Designing a minibinder for a DUF3471 domain-containing protein

This site on a DUF3471 domain-containing protein from Brevibacillus choshinensis posed a mixed chemical problem. Aromatic and aliphatic side chains lay beside polar loops, so a binder had to cover oily surface while providing partners for any polar groups it buried.

Target sequence: MSVTGVYEHQCYGTITISYIDGQLSMRYNGLVFVLKPMADSRFLATLDESYTLQFPISFQTNHEGMIVSLSAPFEPGEGAKPLVFTRKEMNSLPKWSDGHDG

Starting 89-residue binder: SEELFREMKAKHEALMEYIDDVEETLDFSKDQKKKISKIKKTIKSLYSNFDNSSDEEDKLQYARQFRILSAYLMEKFGEIIEEALEENQ

In silico complex, binder last:
Amino acid sequence: MSVTGVYEHQCYGTITISYIDGQLSMRYNGLVFVLKPMADSRFLATLDESYTLQFPISFQTNHEGMIVSLSAPFEPGEGAKPLVFTRKEMNSLPKWSDGHDG
Amino acid sequence: SEELFREMKAKHEALMEYIDDVEETLDFSKDQKKKISKIKKTIKSLYSNFDNSSDEEDKLQYARQFRILSAYLMEKFGEIIEEALEENQ
């Protein structure tokens, strides 16, 4: 459903997906990428209008349809395995915004 | 570690020197020069996160991030080189 959240990899750090000024965005290494849907259900992450950094990412769901991870093709080249970042709040206590007090 | 620091410094310097050498060799358009400048600034920013961190685990993480993201930046630079070569033929 919603893809926003914090996604972690033990060795490659943290990706944060959020809306910034109504635009779905990705933060990684202090860089902010705009995410736009692709025709094949992936999202294209783009750093700037010059496309200096651009790559597709995809989100994985479990059998209940909940988003549990995202994949990024951080190892360039054909055949390279994507890195999988696990959704942090799904691996710990979930947080609910409305009515949440602790 | 000191070996990680030497390796990362050398990688950063090599990437910047290569880009500068290519810029001295090929004629790039105004728009291509803008893209190259952004590539260089982004590489510097990635290295700065590594260089400025004091925690060893953070340094390792930043070094891995530098490796993967700089590889994408250099692929983009290669595309810009190909464009310039086609324009200069």
């Amino acid at each position: 459903m919603s893809v926003t959240g914090v996604y972690e990899h033990q060795c490659y750090g943290t990706i944060t997906i959020s809306y910034i000024d109504g635009q779905l965005s990705m933060r990684y290494n202090g860089l902010v990428f705009v995410l736009k849907p692709m025709a094949d259900s992936r999202f294209l992450a783009t750093l700037d209008e010059s496309y200096t950094l651009q790559f597709p990412i995809s989100f994985q769901t479990n059998h209940e349809g909940m988003i549990v991870s995202l994949s990024a093709p951080f190892e360039p080249g054909e055949g390279a395995k994507p890195l999988v970042f696990t959704r942090k709040e799904m691996n710990s206590l979930p947080k609910w915004s409305d009515g949440h007090d602790g | 570690s000191e070996e990680l620091f030497r390796e990362m410094k050398a990688k950063h310097e090599a990437l910047m020197e290569y880009i500068d050498d290519v810029e001295e060799t090929l004629d790039f358009s105004k728009d291509q020069k803008k893209k190259i400048s952004k590539i260089k600034k982004t590489i510097k920013s990635l290295y700065s996160n590594f260089d400025n961190s004091s925690d060893e685990e953070d340094k390792l993480q930043y070094a891995r991030q530098f490796r993967i993201l700089s590889a994408y930046l250099m692929e983009k630079f290669g595309e810009i080189i190909e464009e310039a070569l086609e324009e200069n033929q």

All structures and binding outcomes here were computed, not measured. The binder faced the site with helices 2 and 3. Each candidate was made from the working design, the best so far, and compared with it.

Candidate 1. The binder with Ile39→Arg/Arg64→Lys was predicted to be a far weaker hit. Ile39, in helix 2, had grazed target Thr52, while Arg64, in helix 3, had lain against target Cys11 and Tyr12 and hydrogen-bonded to the Cys11 backbone. Lysine retains the charge but lacks arginine's broad guanidinium group. No reliable complex emerged, leaving the cause uncertain.

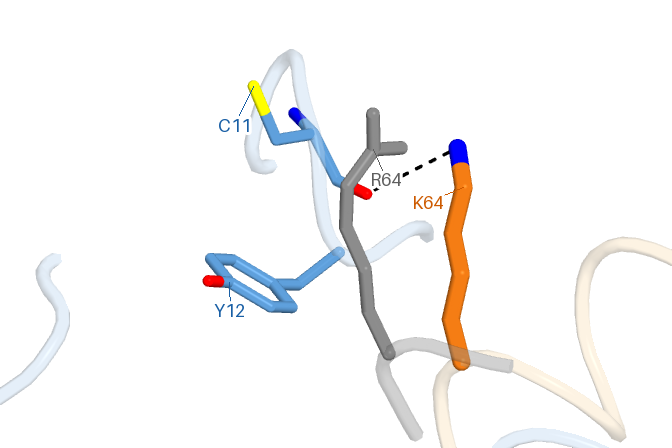
Arg64→Lys beside target Cys11 and Tyr12, with the old side chain gray, the new one orange and target residues blue. The close-ups each come from a single predicted structure, whose polar contacts are dashed; the text follows the consensus of the predictions, so the two can differ.

Candidate 2. Predicted binding after Lys35→Ser/Leu69→Ala was sharply reduced. Lys35 (helix 2) had touched target Ser50, and Leu69 (helix 3) target Tyr28. Shortening both plausibly removed useful packing, although the variant could not be placed with confidence.

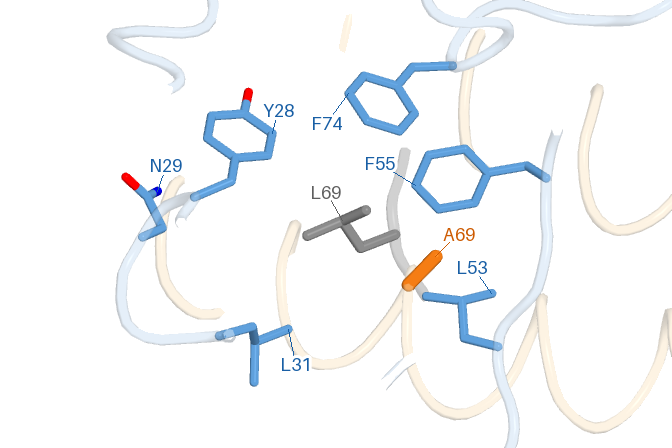
Leu69→Ala near target Tyr28, Leu31, Leu53 and Phe55.

Candidate 3. For Ile68→Phe/Lys76→Leu, the computed binding outlook was strongly negative. In helix 3, Ile68 had rested against target Tyr12 and Phe74, and Lys76 against target Tyr51. A ring might have crowded the aromatics, and leucine gave up a polar tip, but there was no dependable model to check.

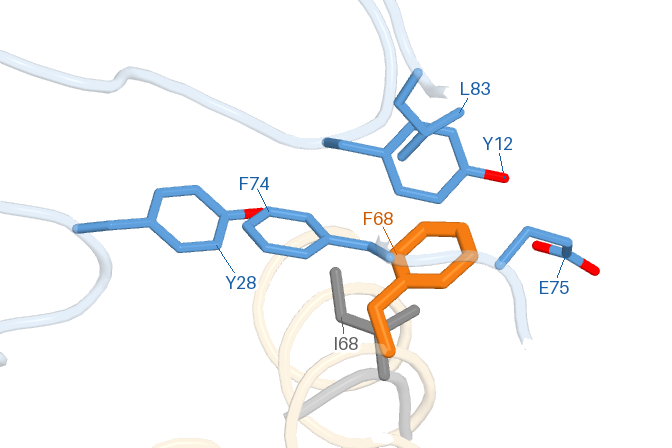
Ile68→Phe near target Tyr12, Tyr28 and Phe74.

Candidate 4. Predicted affinity following Ser45→His/Gly78→Ala turned out higher. Ser45, in helix 2, had made no lasting contact. Histidine reached target Gly30 and Leu31 and hydrogen-bonded to the backbone and side chain of Asn29. Position 78 stayed off the target, though alanine may have steadied helix 3, so credit could not be divided. Both substitutions entered the working design.

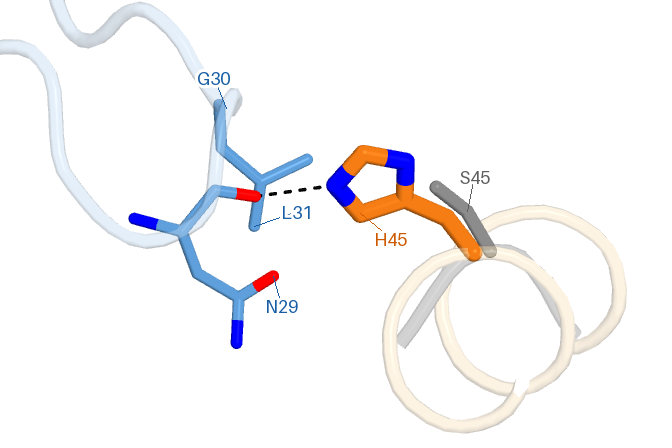
Ser45→His beside target Asn29, Gly30 and Leu31.

Candidate 5. Ile39→Asp/Asn49→Gln made a far poorer predicted binder. Asp39 gained a hydrogen bond to target Thr52, and binder Lys38 and Lys76 picked up contacts with Tyr51 and Thr52, respectively. In helix 2, however, Gln49 merely touched target Asn29, to which Asn49 had hydrogen-bonded. Stripping water from the new carboxylate may have cost more than its bond repaid.

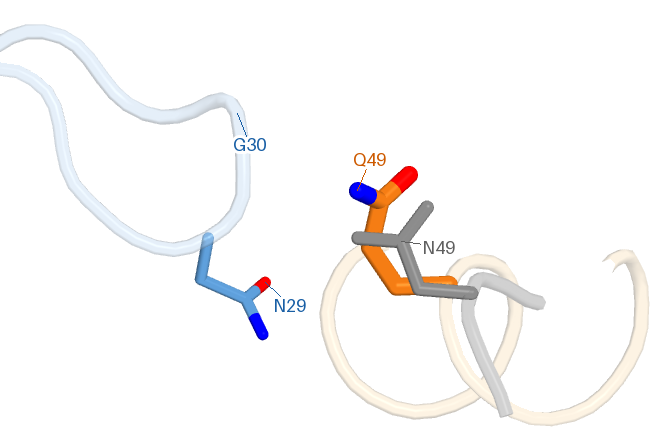
Asn49→Gln beside target Asn29 and Gly30.

Candidate 6. The binder with Ile39→Thr/Gln65→Asp was a far weaker hit in prediction, with no trustworthy placement. Gln65, in helix 3, had lain against target Tyr28 and hydrogen-bonded to Asn29 and the Tyr12 backbone. Aspartate is shorter, charged and unable to donate such bonds, while threonine made position 39, near target Thr52, more polar.

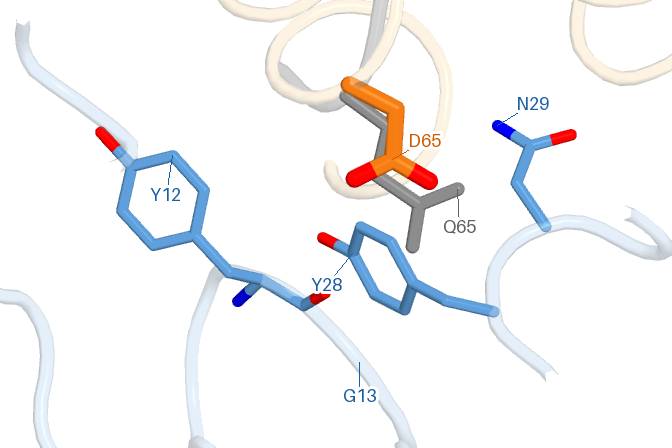
Gln65→Asp, laid onto the earlier design's pose, near target Tyr12, Tyr28 and Asn29.

Candidate 7. Modelled binding after Leu46→His/Tyr72→Leu fell steeply, and the binder's position was unresolved. Leu46 (helix 2) had touched target Asn29. Tyr72 (helix 3) had covered target Leu53, Phe55, Pro73 and Phe74 and hydrogen-bonded to the Pro73 backbone. Leucine offered neither a ring nor a donor, a possible cause alongside the added polarity at 46.

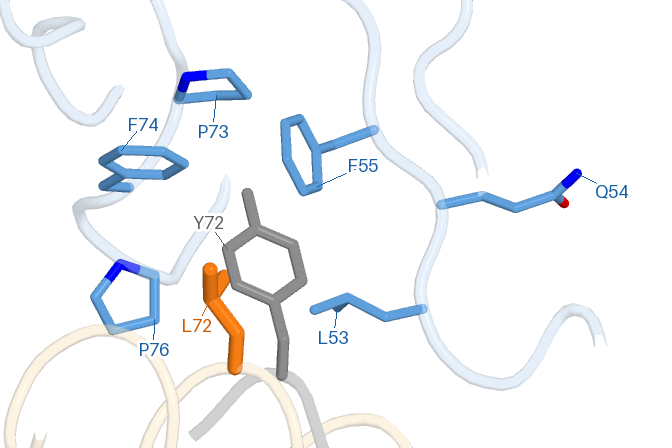
Tyr72→Leu near target Leu53, Phe55, Pro73 and Phe74.

Candidate 8. The predicted outlook for Gln65→Asn/Leu69→Tyr was strongly negative, again without a credible complex. Asparagine shortened the amide's reach between target Tyr12 and Asn29. Tyrosine may have been too large where Leu69 had met target Tyr28 and Phe74.

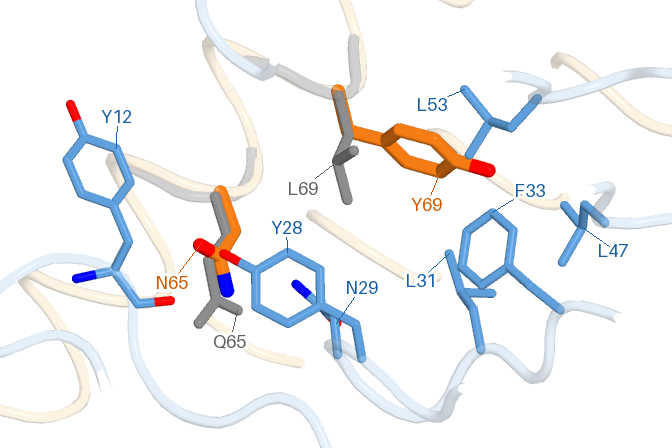
Gln65→Asn/Leu69→Tyr, laid onto the earlier design's pose, near target Tyr12, Tyr28, Asn29 and Leu31.

Candidate 9. Computed affinity following Lys38→Met/Tyr62→Phe was lower. Lys38, in helix 2, had formed a salt bridge with target Glu49 and a hydrogen bond with Ser50, whereas uncharged methionine only brushed that loop. Position 62, in helix 3, grazed target Asn29 with either ring, so the lost polar contacts seemed the likelier cause.

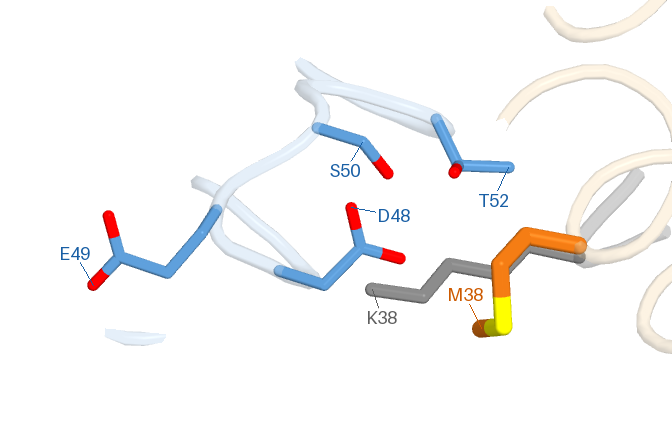
Lys38→Met near target Asp48, Glu49, Ser50 and Thr52.

Candidate 10. Thr42→Val/Tyr72→His made a better predicted binder. Valine, in helix 2, kept threonine's contact with target Leu31 while replacing a hydroxyl with a methyl suited to that oily neighbor. His72 retained target Phe55 and Phe74, released Leu53 and Pro73, and hydrogen-bonded to the Phe74 backbone instead. Binder Ile68 and Ala71 now reached target Pro76, and Leu69 exchanged Phe74 for Phe55, suggesting that the smaller ring let helix 3 reseat. Both substitutions were carried forward, neither having been tested alone.

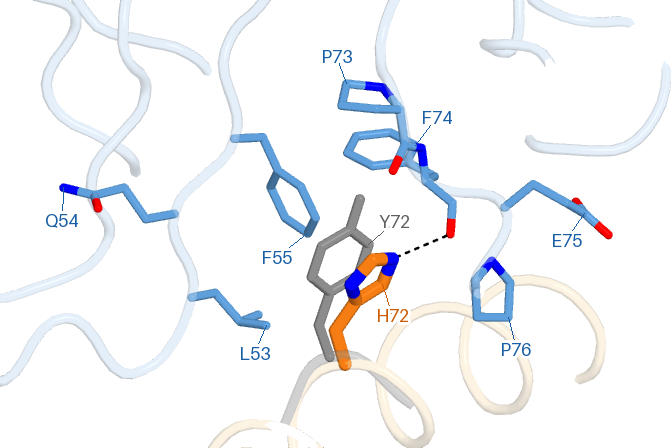
Tyr72→His near target Phe55, Pro73, Phe74 and Pro76.

Candidate 11. The binder with Ile39→Val/Lys76→Arg was predicted to be a comparable hit and was not adopted. Valine skimmed target Thr52 as isoleucine had. Arginine kept Lys76's hydrogen bond to the target Ser50 backbone, added one to the Tyr51 backbone and touched Thr52. Preserving each side chain's character apparently sufficed, and the extra contacts brought no net gain.

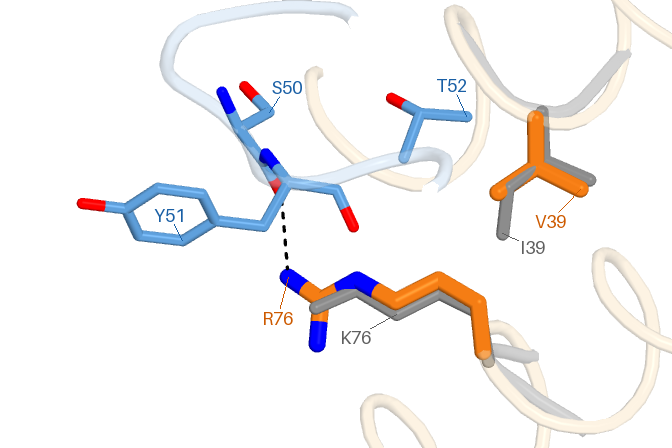
Ile39→Val/Lys76→Arg near target Ser50, Tyr51 and Thr52.

Candidate 12. Predicted binding after Asn49→Lys/Ile68→Val was essentially unchanged, so the working design stood. Lys49 touched target Asn29 without asparagine's hydrogen bonds, but binder His45 gained one to that side chain, perhaps compensating. Val68 kept target Tyr12, Phe74 and Pro76 and added Glu75, while binder Leu69 regained Phe74. Asn49's bonds thus seemed dispensable here, pointing toward Asp39 as the problem in candidate 5.

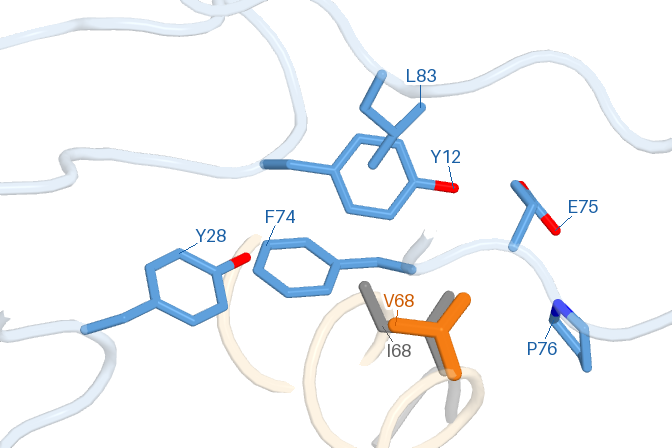
Ile68→Val near target Tyr12, Phe74, Glu75 and Pro76.

Candidate 13. For Val42→Met/Leu46→Pro, the modelled outlook was strongly negative. Met42 extended beyond target Leu31 to Leu47 and Thr52, and Pro46 still touched Asn29. Proline lacks a backbone NH and may have distorted helix 2, or methionine may have crowded the interface. Helix 3 contacts shifted too: Gln61 left target Tyr12 and Gly13 for the Gln10 backbone, and Leu69 lost Phe55.

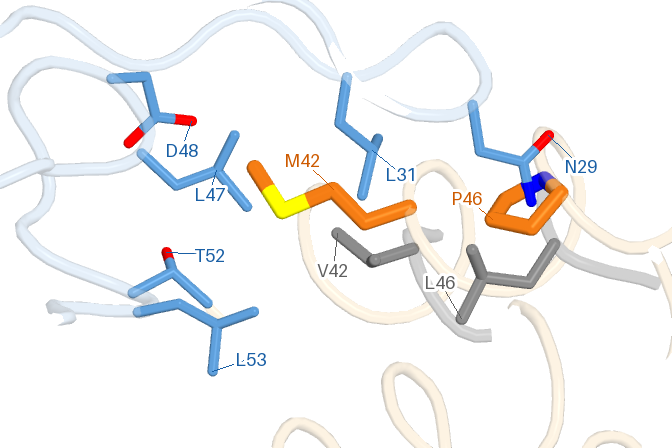
Val42→Met/Leu46→Pro near target Asn29, Leu31, Leu47 and Thr52.

Candidate 14. Predicted affinity following Thr25→Glu/Ile81→Val was about the same. Neither position, in helices 1 and 3 respectively, made sustained target contact before or after, which fitted the neutral result. The pair was not retained.

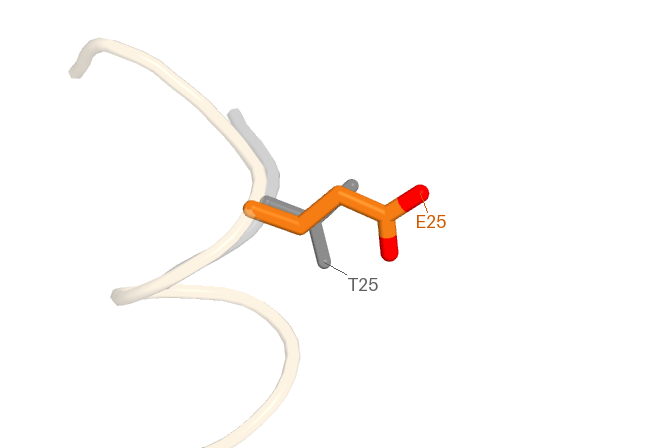
Thr25→Glu, with no target residue close enough to draw.

Candidate 15. Gln61→Asn/Gln65→Leu made a far poorer binder in the model. Gln61 had rested on target Tyr12 and Gly13, whereas the shorter asparagine only skimmed that loop. Leu65 still touched target Tyr28 and Asn29 but could not hydrogen-bond, probably leaving polar groups poorly satisfied. Binder Leu46 also lost Asn29, and Leu69 lost Tyr28.

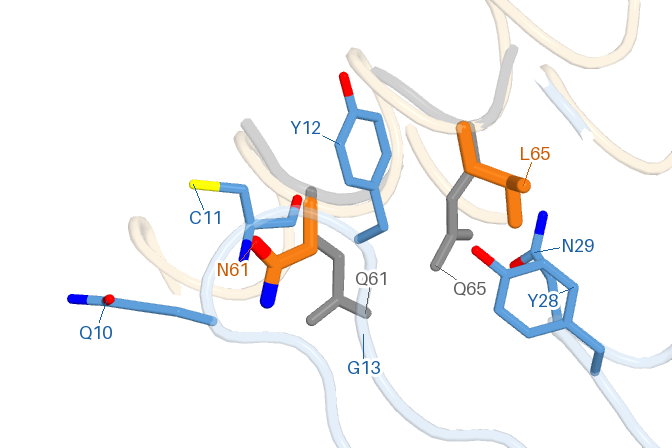
Gln61→Asn/Gln65→Leu near target Tyr12, Gly13, Tyr28 and Asn29.

Candidate 16. The binder with His45→Leu/Ile68→Leu was a weaker predicted hit. Leu45 kept target Leu31 but lost Gly30 and the hydrogen bond to the Asn29 backbone. Leu68 stayed against target Tyr12 and Phe74 but traded Pro76 for Glu75. Histidine's polarity, the β-branching shared by isoleucine and valine, or both may have mattered.

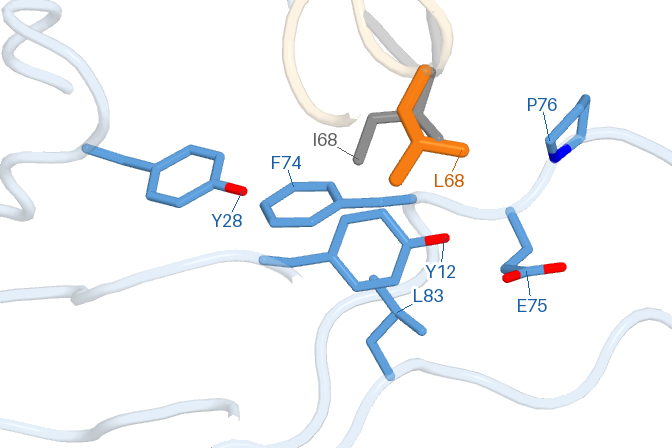
Ile68→Leu near target Tyr12, Phe74, Glu75 and Pro76.

Candidate 17. Computed binding after Arg64→Phe/Gln65→Asn dropped sharply. Phe64 still lay against target Cys11 and Tyr12 but lost the bond to the Cys11 backbone. Asn65 kept its hydrogen bonds to the Tyr12 backbone and Asn29 and swapped packing against Tyr28 for a hydrogen bond, while binder Asn49 lost its bond to the Asn29 side chain. With so much retained, the contacts only partly explained the decline.

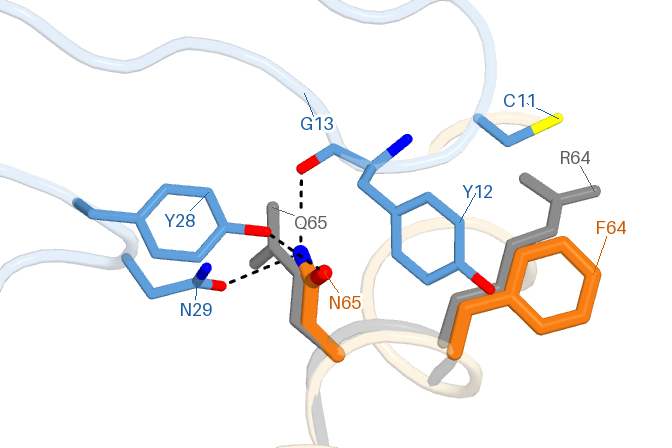
Arg64→Phe/Gln65→Asn near target Cys11, Tyr12, Tyr28 and Asn29.

Candidate 10 was the best design overall, carrying Thr42→Val/Ser45→His/Tyr72→His/Gly78→Ala. It was predicted to bind far better than the start, with a confidently modelled interface.

Final sequence: SEELFREMKAKHEALMEYIDDVEETLDFSKDQKKKISKIKKVIKHLYSNFDNSSDEEDKLQYARQFRILSAHLMEKFAEIIEEALEENQ

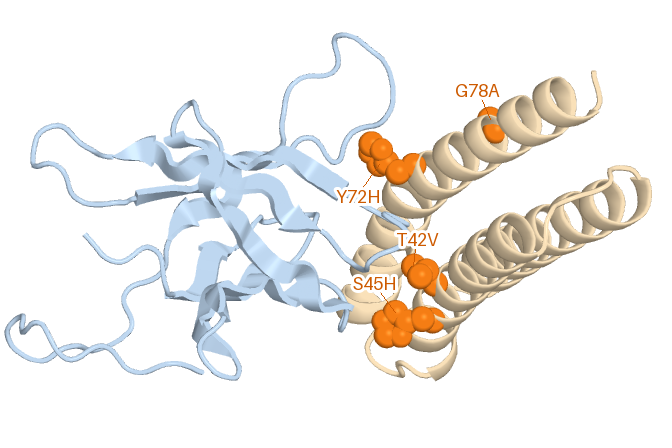
The final complex, with the target pale blue, the binder pale orange and side chains that differ from the start as orange spheres.

Because substitutions came in pairs, preferences at single positions remained inferences. On helix 3, the predictions favored Arg64 for bonding to the target Cys11 backbone and Gln65 for bridging Tyr12 and Asn29; every candidate replacing either fared far worse. Against the target's aromatics, they favored isoleucine or valine at 68, leucine at 69 and a compact, hydrogen-bonding ring, histidine, at 72. Binder Gln61, Ala71 and Leu73 completed this face, with lysine or arginine at 76 for the target Ser50 backbone.

On helix 2, they favored valine at 42 against target Leu31, histidine at 45 and leucine at 46 beside Asn29, an aliphatic residue at 39, and lysine at 38 near Glu49. Position 49 tolerated asparagine or lysine. The predictions argued against polar residues at 39, larger rings at 68 or 69, proline within helix 2, and nonpolar replacements for side chains that bonded to the target backbone at 45, 64, 65, 72 and 76.